# Mutating a nanobody against an XRE family regulator

The target is an XRE family transcriptional regulator from Bacteroidaceae, possibly just one domain of it.

Target sequence: MIHIGQLIESELHRQERSVSWFAQKLCCERTNVYSIFKRKSIDTALLIRICQILHYDFFAVYSLKLEIKDQVATNPVQ

Starting nanobody binder (numbered sequentially, not by an antibody scheme): DVQLQASGGGSVQAGGSLRLSCVASQNVDGFSVMGWYRQVPGSQRERVALIFNYSDDEAGSVEGRFTISRDNAKNSIYLQMNNLKPEDSAVYYCRAHRMGAYWGQGTQVTVSS

Structure prediction before any mutation:
Amino acid sequence: MIHIGQLIESELHRQERSVSWFAQKLCCERTNVYSIFKRKSIDTALLIRICQILHYDFFAVYSLKLEIKDQVATNPVQ
Amino acid sequence: DVQLQASGGGSVQAGGSLRLSCVASQNVDGFSVMGWYRQVPGSQRERVALIFNYSDDEAGSVEGRFTISRDNAKNSIYLQMNNLKPEDSAVYYCRAHRMGAYWGQGTQVTVSS
């Protein structure tokens, strides 16, 4: 299971952006940002906004996970 | 810019093993997904194995004979290929995903019967 909060936090840190900066971009409190980092799931509307703020396609991670698991699990003729 | 250097290819008899390496110019834990793809002439690149950061289920491979792994200290990912067959002959590329895809130059694997 992808831990989306940890992935977002890691990317924020790698871009050298503060929690305060991210909260401002999200138009939310710093406590809300810390709550996001702890989540293993978030709604897609919020995730799209986060992708745009960080210039990072988090949705592609889920797509790749589905594609590799389906190929290994099914072993289909494709 | 992200640079990926793949190595470890070569010629091997069927049934043999090879270990491919891919060294990144940046920390490998900074990419959400890294992996290996392969291509034979005249075909599209096909996915071989992926490794995911920040996932309970870190790795997946389309081929049970192949195992992907990561060594953060060496900024590298690896593909262990066992019980190789002639149909595994291809150019193997490593790939990293961040805002888009970054590709290595590829390393040739040739398996003779």
């Amino acid at each position: 299971m992808i831990h989306i909060g940890q992935l977002i936090e890691s990317e924020l840190h790698r871009q050298e952006r503060s929690v305060s900066w991210f909260a401002q971009k999200l138009c939310c409190e710093r406590t809300n940002v810390y709550s996001i980092f702890k989540r293993k799931s978030i709604d897609t509307a919020l995730l799209i906004r986060i992708c745009q703020i960080l210039h990072y396609d988090f949705f592609a991670v889920y797509s790749l996970k589905l594609e590799i698991k389906d190929q290994v699990a099914t072993n289909p003729v494709q | 810019d992200v640079q990926l250097q793949a190595s470890g290819g070569g010629s091997v008899q069927a049934g043999g093993s090879l270990r491919l390496s891919c060294v990144a110019s940046q920390n490998v834990d900074g990419f959400s997904v890294m992996g290996w793809y392969r291509q034979v002439p005249g075909s599209q690149r096909e996915r071989v194995a992926l490794i995911f950061n920040y996932s309970d289920d870190e790795a997946g491979s389309v081929e049970g004979r192949f195992t992907i792994s990561r060594d953060n200290a060496k900024n590298s990912i690896y593909l262990q290929m066992n019980n190789l067959k002639p149909e595994d002959s291809a150019v193997y590329y490593c790939r990293a995903h961040r805002m888009g895809a970054y590709w290595g130059q590829g390393t040739q694997v040739t398996v003779s019967s």

All structures and binding changes here are computed predictions, not measurements.

## Design 1: G30S+F52N+S55G

Q: The starting binder, our parent sequence, has no reliable pose, so contacts cannot be assigned to G30 (CDR1) or F52 and S55 (CDR2). Does G30S+F52N+S55G make the predicted association less stable?

A: No, predicted stability is about the same. The pose remains uncertain, and the parent sequence stays.

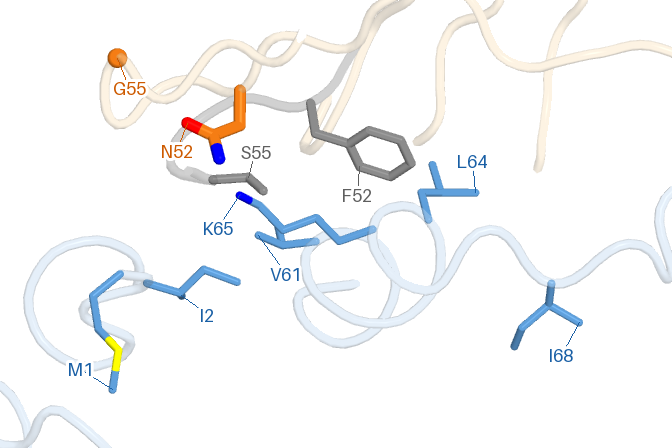
Binder mutations F52N and S55G with target V61, L64 and K65; old side chains are gray, new ones orange and target residues blue. The close-ups each come from a single predicted structure, whose polar contacts are dashed; the discussion ignores those that don't recur across predictions.

## Design 2: G30S+D56T

Q: Binder D56 in CDR2, like G30, has no known partner. Is it true that G30S+D56T would leave predicted binding unaffected?

A: Yes, essentially unaffected. Adding a hydroxyl and removing a negative charge yields no dependable pose, and neither mutation is kept.

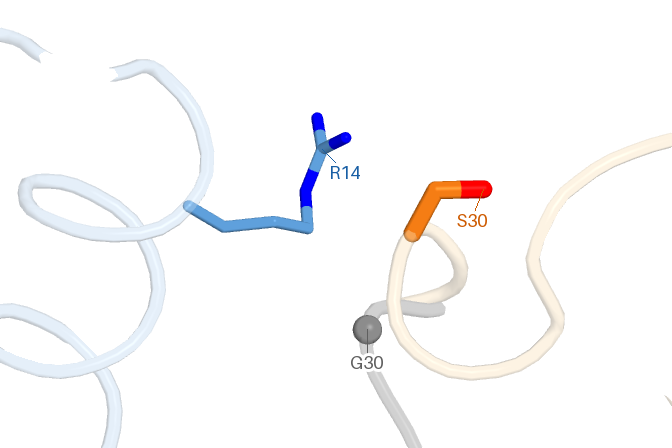
Binder G30S with target R14.

## Design 3: Y54I

Q: Binder Y54 is a CDR2 aromatic with no assigned contacts. Does Y54I weaken or strengthen the predicted association?

A: It does neither. The binder's placement is still unclear with this aliphatic side chain, so tyrosine stays.

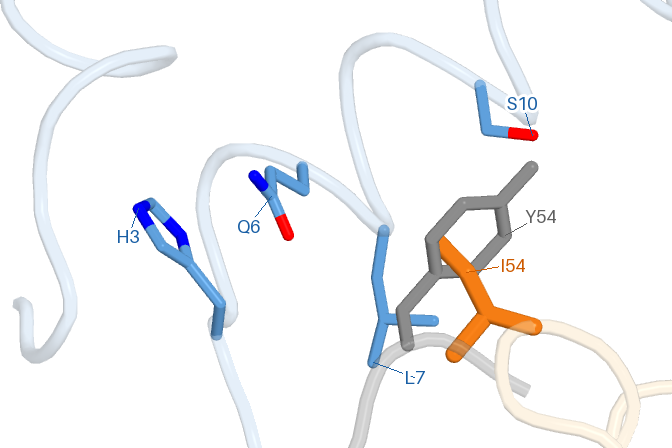
Binder Y54I with target H3, Q6, L7 and S10.

## Design 4: F52W+S55E+M99H

Q: Binder F52, S55 and M99 (CDR3) lack established contacts. How would you describe the impact of F52W+S55E+M99H on predicted binding?

A: Negative, most likely. Without a credible pose, the loss cannot be traced to the larger ring, the new charge or the histidine. All are dropped.

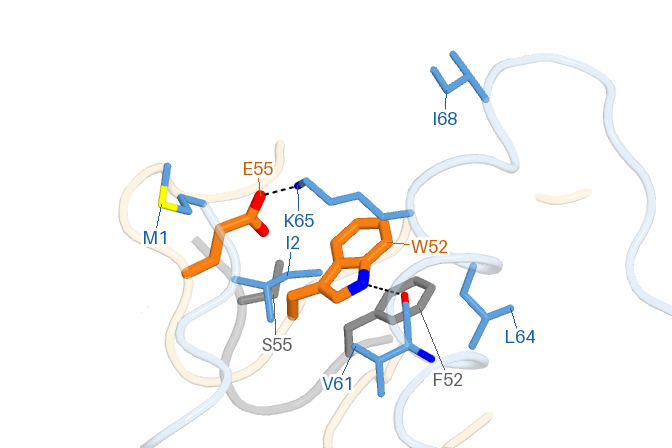
Binder F52W and S55E with target V61, L64 and K65.

## Design 5: D29K+D56T+R98I

Q: Three charged binder residues change: D29 (CDR1), D56 and R98 (CDR3), none with a known partner. Does D29K+D56T+R98I gain or lose predicted affinity?

A: It loses predicted affinity and is discarded. No trustworthy structure emerges to explain why.

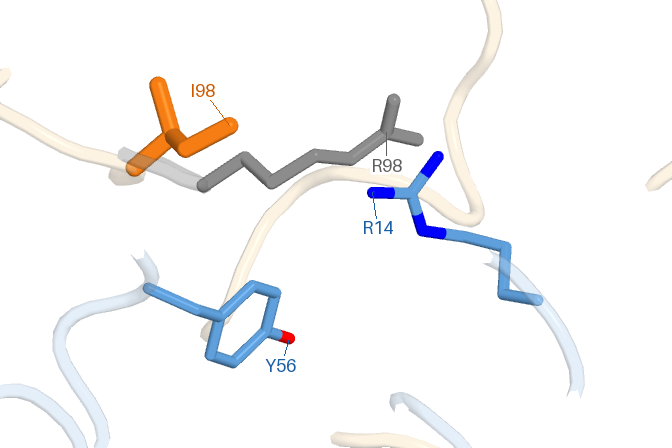
Binder R98I with target R14 and Y56.

## Design 6: S55R

Q: Binder S55, its surroundings still undefined, becomes a long, positive arginine. How does S55R fare in the predictions against the parent sequence?

A: It fares about equally. The pose stays unresolved, and serine is retained.

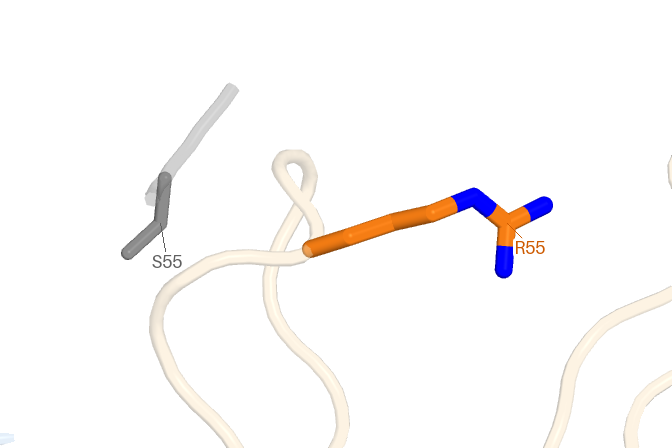
Binder S55R, with the old binder overlaid on the new pose and no target residue near enough to draw.

## Design 7: F31Y+L50D+S55H

Q: No contacts are established for binder F31 (CDR1), L50 (CDR2) or S55. Does F31Y+L50D+S55H make the predicted association less stable?

A: Yes, it becomes less stable. Swapping leucine for a charge could sacrifice a hydrophobic surface, but three mutations and an uncertain pose leave the cause open. The parent sequence stands.

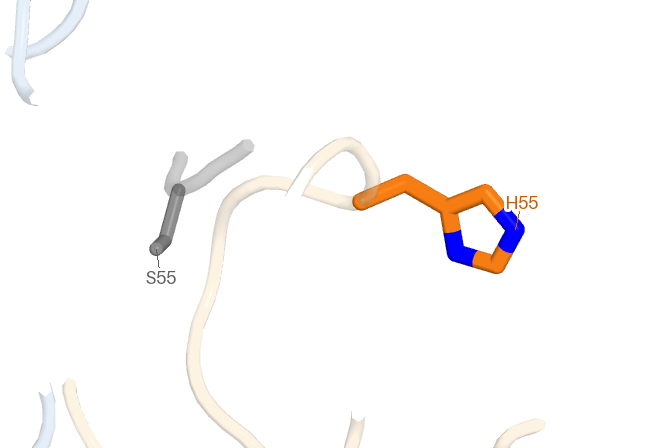
Binder S55H, with the old binder overlaid on the new pose and no target residue within drawing range.

## Design 8: F52Y

Q: Binder F52, still without a defined partner, gains a hydroxyl. Would F52Y leave predicted binding unaffected?

A: No, binding is expected to drop, so phenylalanine stays. The extra bulk may be unwelcome, though no reliable pose supports that inference.

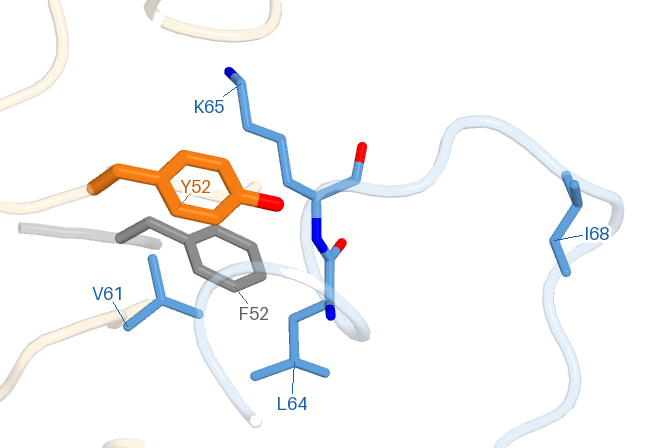
Binder F52Y with target V61, L64, K65 and I68.

## Design 9: G30R

Q: Binder G30 has no side chain and no assigned contacts. Does G30R weaken or strengthen the predicted association?

A: Neither. Arginine does not settle the binder's position and is not adopted.

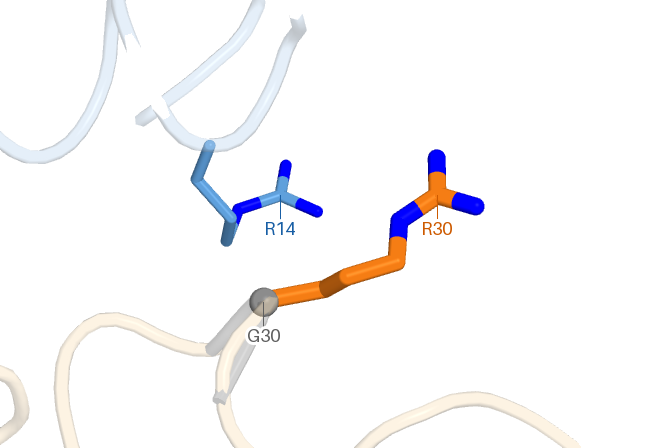
Binder G30R with target R14, the old binder overlaid on the new pose.

## Design 10: G30S+S32V

Q: Binder G30 and S32 are small CDR1 residues with no known partners. What impact does G30S+S32V have on predicted binding?

A: Strongly positive, most likely, and a credible pose appears. Binder V32 packs against target Y56 and D57, while binder S30 grazes target R14 and Y56. Valine plausibly offers the target's tyrosine a compact nonpolar surface. G30S brought no gain in earlier combinations, but S32V is untested alone, so the credit belongs to the pair. This becomes the parent sequence.

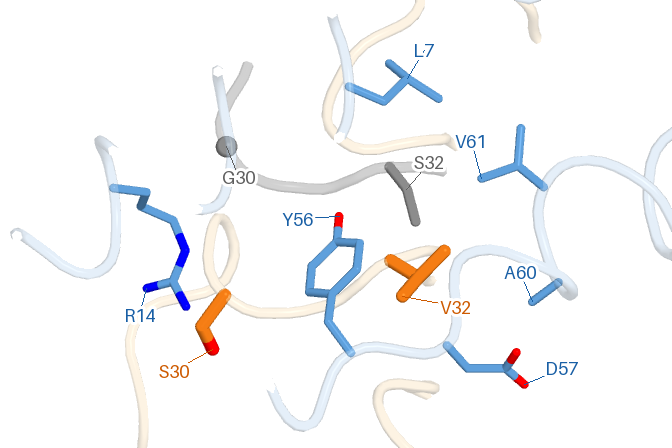
Binder S32V and G30S with target R14, Y56 and D57.

## Design 11: F31W+V32T+Y54L

Q: Binder F31 brushes target Y56, and binder V32 rests on target Y56 and D57. Binder Y54 lies against target L7, S10, E11 and Y56, hydrogen-bonding to E11. Does F31W+V32T+Y54L gain or lose predicted affinity?

A: It loses a great deal of predicted affinity, and the pose becomes unreliable. Threonine puts a hydroxyl where valine has a methyl, which may spoil the packing, but the other mutations could also be responsible. None is kept.

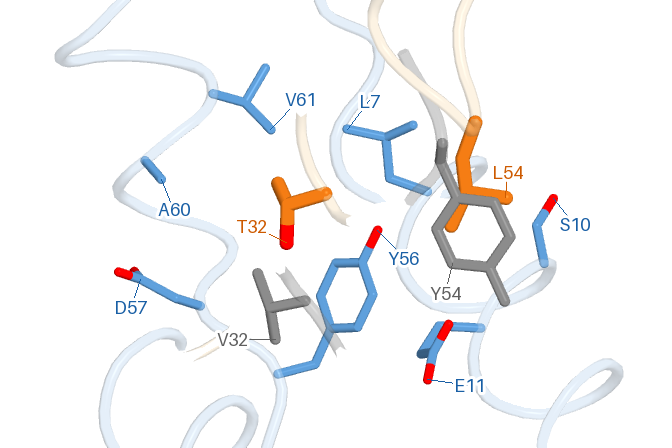
Binder Y54L and V32T with target L7, E11, Y56 and D57.

## Design 12: V32T+L50I+F52R

Q: Binder V32 meets target Y56 and D57, binder L50 meets target L64, and binder F52 meets target L64 and K65. How does V32T+L50I+F52R compare with the parent sequence?

A: It is predicted to fare far worse, with no dependable pose, and is dropped. Arginine may be ill suited to a hydrophobic patch beside a lysine. V32T is also shared with design 11, making it a suspect, though an unproven one.

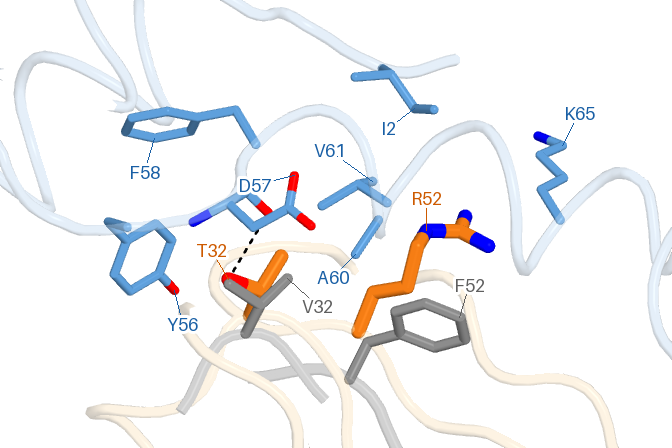
Binder V32T and F52R with target Y56, D57, V61 and K65.

## Design 13: L50Y+S55G+G100S

Q: Binder L50 packs against target L64, binder S55 just reaches target K65, and binder G100 (CDR3) has no lasting contact. Does L50Y+S55G+G100S make the predicted association less stable?

A: No, it becomes more stable in the model, and all three mutations carry forward. Binder Y50 spans target L64 and I68, while binder G55 and S100 make no consistent contact. The pose moves: binder E58 gains a salt bridge to target K65, and binder Y54 loses target S10 and E11. Wider coverage of the hydrophobic helix face may help, but no mutation is isolated.

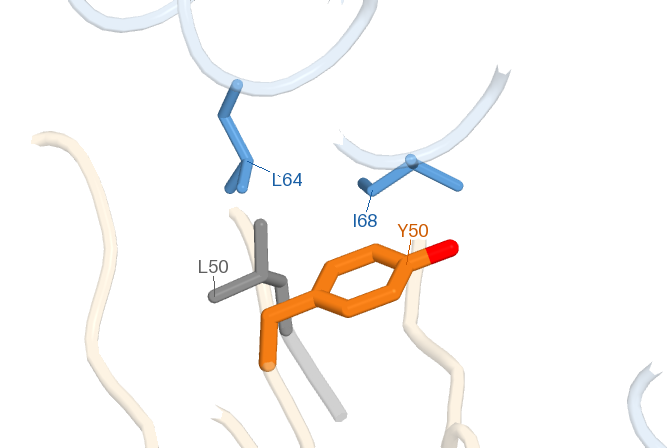
Binder L50Y with target L64 and I68.

## Design 14: D29N+Y50H+R98A

Q: Binder D29 skims target R14, and binder Y50 covers target L64 and I68. Binder R98 lies against target Y56 and forms a backbone-to-backbone hydrogen bond with target D57. Is it true that D29N+Y50H+R98A would leave predicted binding unaffected?

A: No, predicted binding drops sharply, so the parent sequence stays. Binder N29 and H50 keep the same partners, but binder A98 only grazes target D57. Losing arginine's packing and the backbone bond is a plausible cause, although the more polar ring at 50 or the lost charge at 29 may contribute.

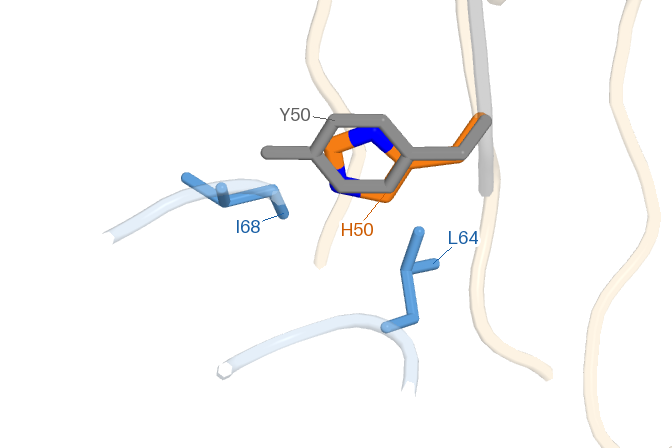
Binder Y50H with target L64 and I68.

## Design 15: F52L

Q: Binder F52 now sits against target V61, L64 and K65. Does F52L weaken or strengthen the predicted association?

A: It strengthens it, and the mutation joins the parent sequence. The binder shifts, with L52 contacting target V61 and L64 but no longer K65. Leucine probably fits these aliphatic residues better than a rigid ring does, consistent with the poor showing of the bulkier F52Y.

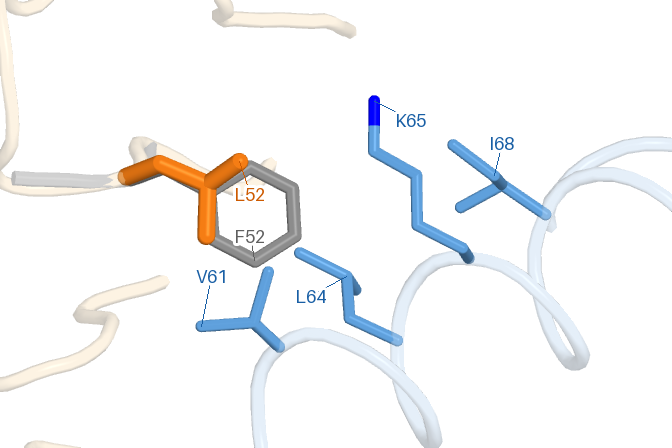
Binder F52L with target V61, L64, K65 and I68.

## Design 16: Y54I

Q: In the current pose, binder Y54 again packs against target L7, S10 and E11, hydrogen-bonding to E11. How would you describe the impact of Y54I on predicted binding here?

A: Negligible, most likely, so tyrosine stays. Binder I54 contacts target L7 and V61. As the pose adjusts, binder V32 gains target A60, binder H97 loses it, and binder L52 reaches target K65. Nonpolar packing seems to offset the lost hydrogen bond.

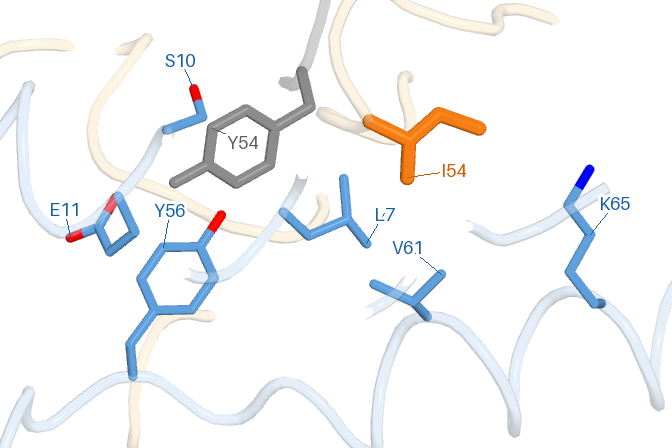
Binder Y54I with target L7, S10, E11 and V61.

## Design 17: S30Y+V32Y+Y54N

Q: Binder S30 lightly touches target R14 and Y56, binder V32 rests on target Y56, and binder Y54 contacts target L7, S10 and E11. Does S30Y+V32Y+Y54N gain or lose predicted affinity?

A: Predicted affinity falls steeply, no credible pose remains, and the design is discarded. Two new rings may crowd the area around target Y56, while asparagine offers target L7 little nonpolar surface. These effects cannot be separated.

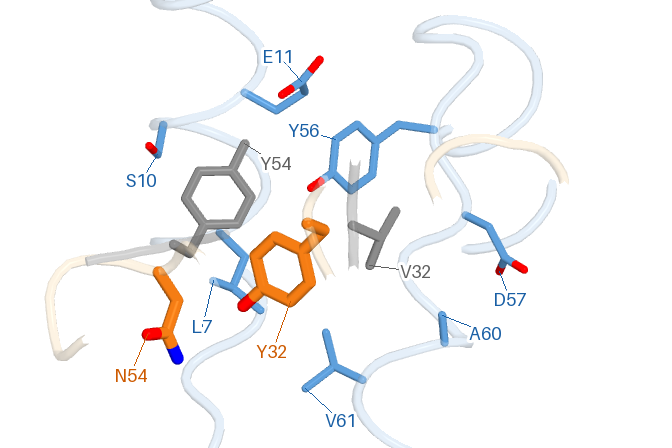
Binder V32Y and Y54N with target L7, E11, Y56 and D57.

## Design 18: Y50L+L52T+Y54V

Q: Binder Y50 covers target L64 and I68, binder L52 covers target V61 and L64, and binder Y54 covers target L7, S10 and E11. How does Y50L+L52T+Y54V fare against the parent sequence?

A: Far worse in the predictions, so it is dropped. Binder L50 contacts target L64 and K65, binder T52 merely brushes target L7 and V61, and binder V54 keeps only target L7.

In the shifted pose, binder S30 and V32 gain backbone hydrogen bonds to target Y56, and S30 packs against target R14. However, binder framework residue R47 loses target L64 and its salt bridge to target E67. Shrinking three side chains together probably leaves the hydrophobic face poorly covered.

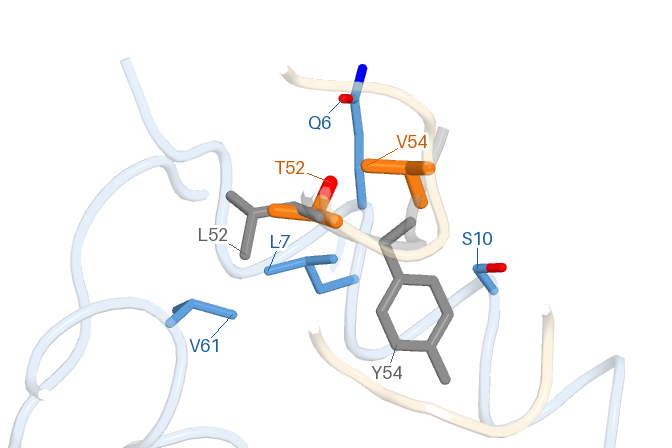
Binder Y54V and L52T with target L7, S10 and V61, the old binder overlaid on the new pose.

## Design 19: Y54I+E58M+A101S

Q: Binder Y54 contacts target L7, S10 and E11, binder E58 (CDR2) forms a salt bridge with target K65, and binder A101 (CDR3) has no stable contact. Does Y54I+E58M+A101S make the predicted association less stable?

A: No, the modelled association becomes more stable, and all three are kept. Binder I54 packs against target L7 and Y56, binder M58 lies against target K65, and binder S101 stays uninvolved. The pose shifts, bringing binder M99 onto target C51, while binder R47 loses target L64 and binder H97 loses target A60.

Methionine may suit lysine's hydrocarbon stem. Since Y54I alone is neutral, the gain probably needs one or both of the other mutations.

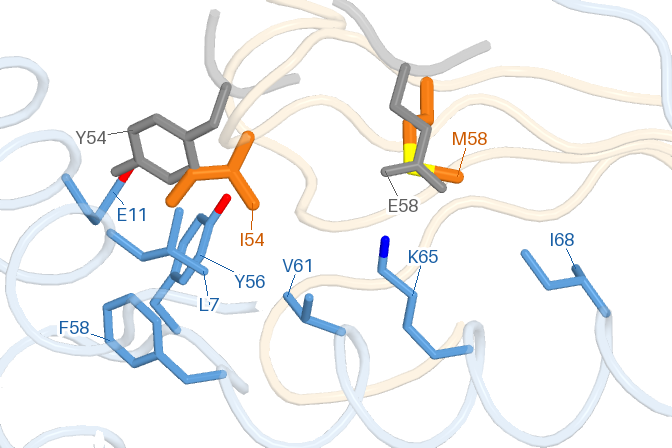
Binder Y54I and E58M with target L7, Y56, V61 and K65.

## The resulting binder

Design 19 is the best overall, with a confidently modelled interface and far better predicted binding than the start. It carries G30S+S32V+L50Y+F52L+Y54I+S55G+E58M+G100S+A101S.

Final sequence: DVQLQASGGGSVQAGGSLRLSCVASQNVDSFVVMGWYRQVPGSQRERVAYILNIGDDMAGSVEGRFTISRDNAKNSIYLQMNNLKPEDSAVYYCRAHRMSSYWGQGTQVTVSS

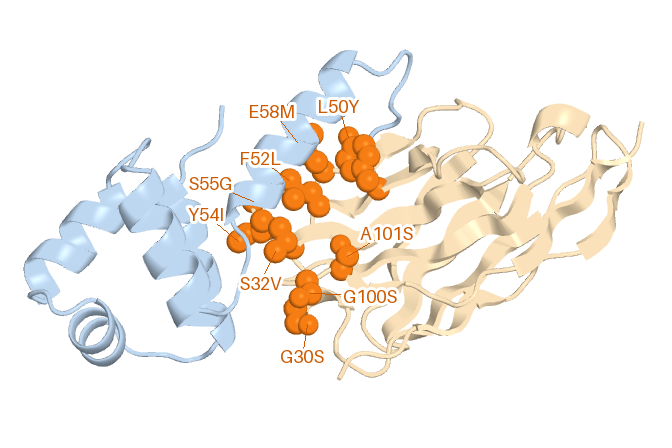
The whole final complex, with the target pale blue, the binder pale orange and side chains that differ from the start as orange spheres.

## What this target wants from a binder

At the target's Y56–D57 loop, the predictions favor a compact, nonpolar valine at binder position 32, supported by CDR3. Binder H97 hydrogen-bonds to target D57, and binder R98 packs against target Y56 while pairing backbones with D57. Binder M99 spreads across target C51, H55, Y56 and D57.

On the target's helices, they favor hydrophobic coverage from CDR2: tyrosine at binder 50 for target L64 and I68, leucine at 52 for target V61 and L64, and isoleucine or tyrosine at 54 for target L7. Binder M58 rests on target K65, and binder R47 supplies a salt bridge to target E67. The salt bridge to target K65 and the hydrogen bond to target E11 both appear dispensable.

The predictions argue against aromatic rings at binder 52, where leucine does better. They also discourage threonine or tyrosine at 32, replacing R98, putting aspartate at 50, and shrinking 50, 52 and 54 together, although those warnings all come from combined mutations.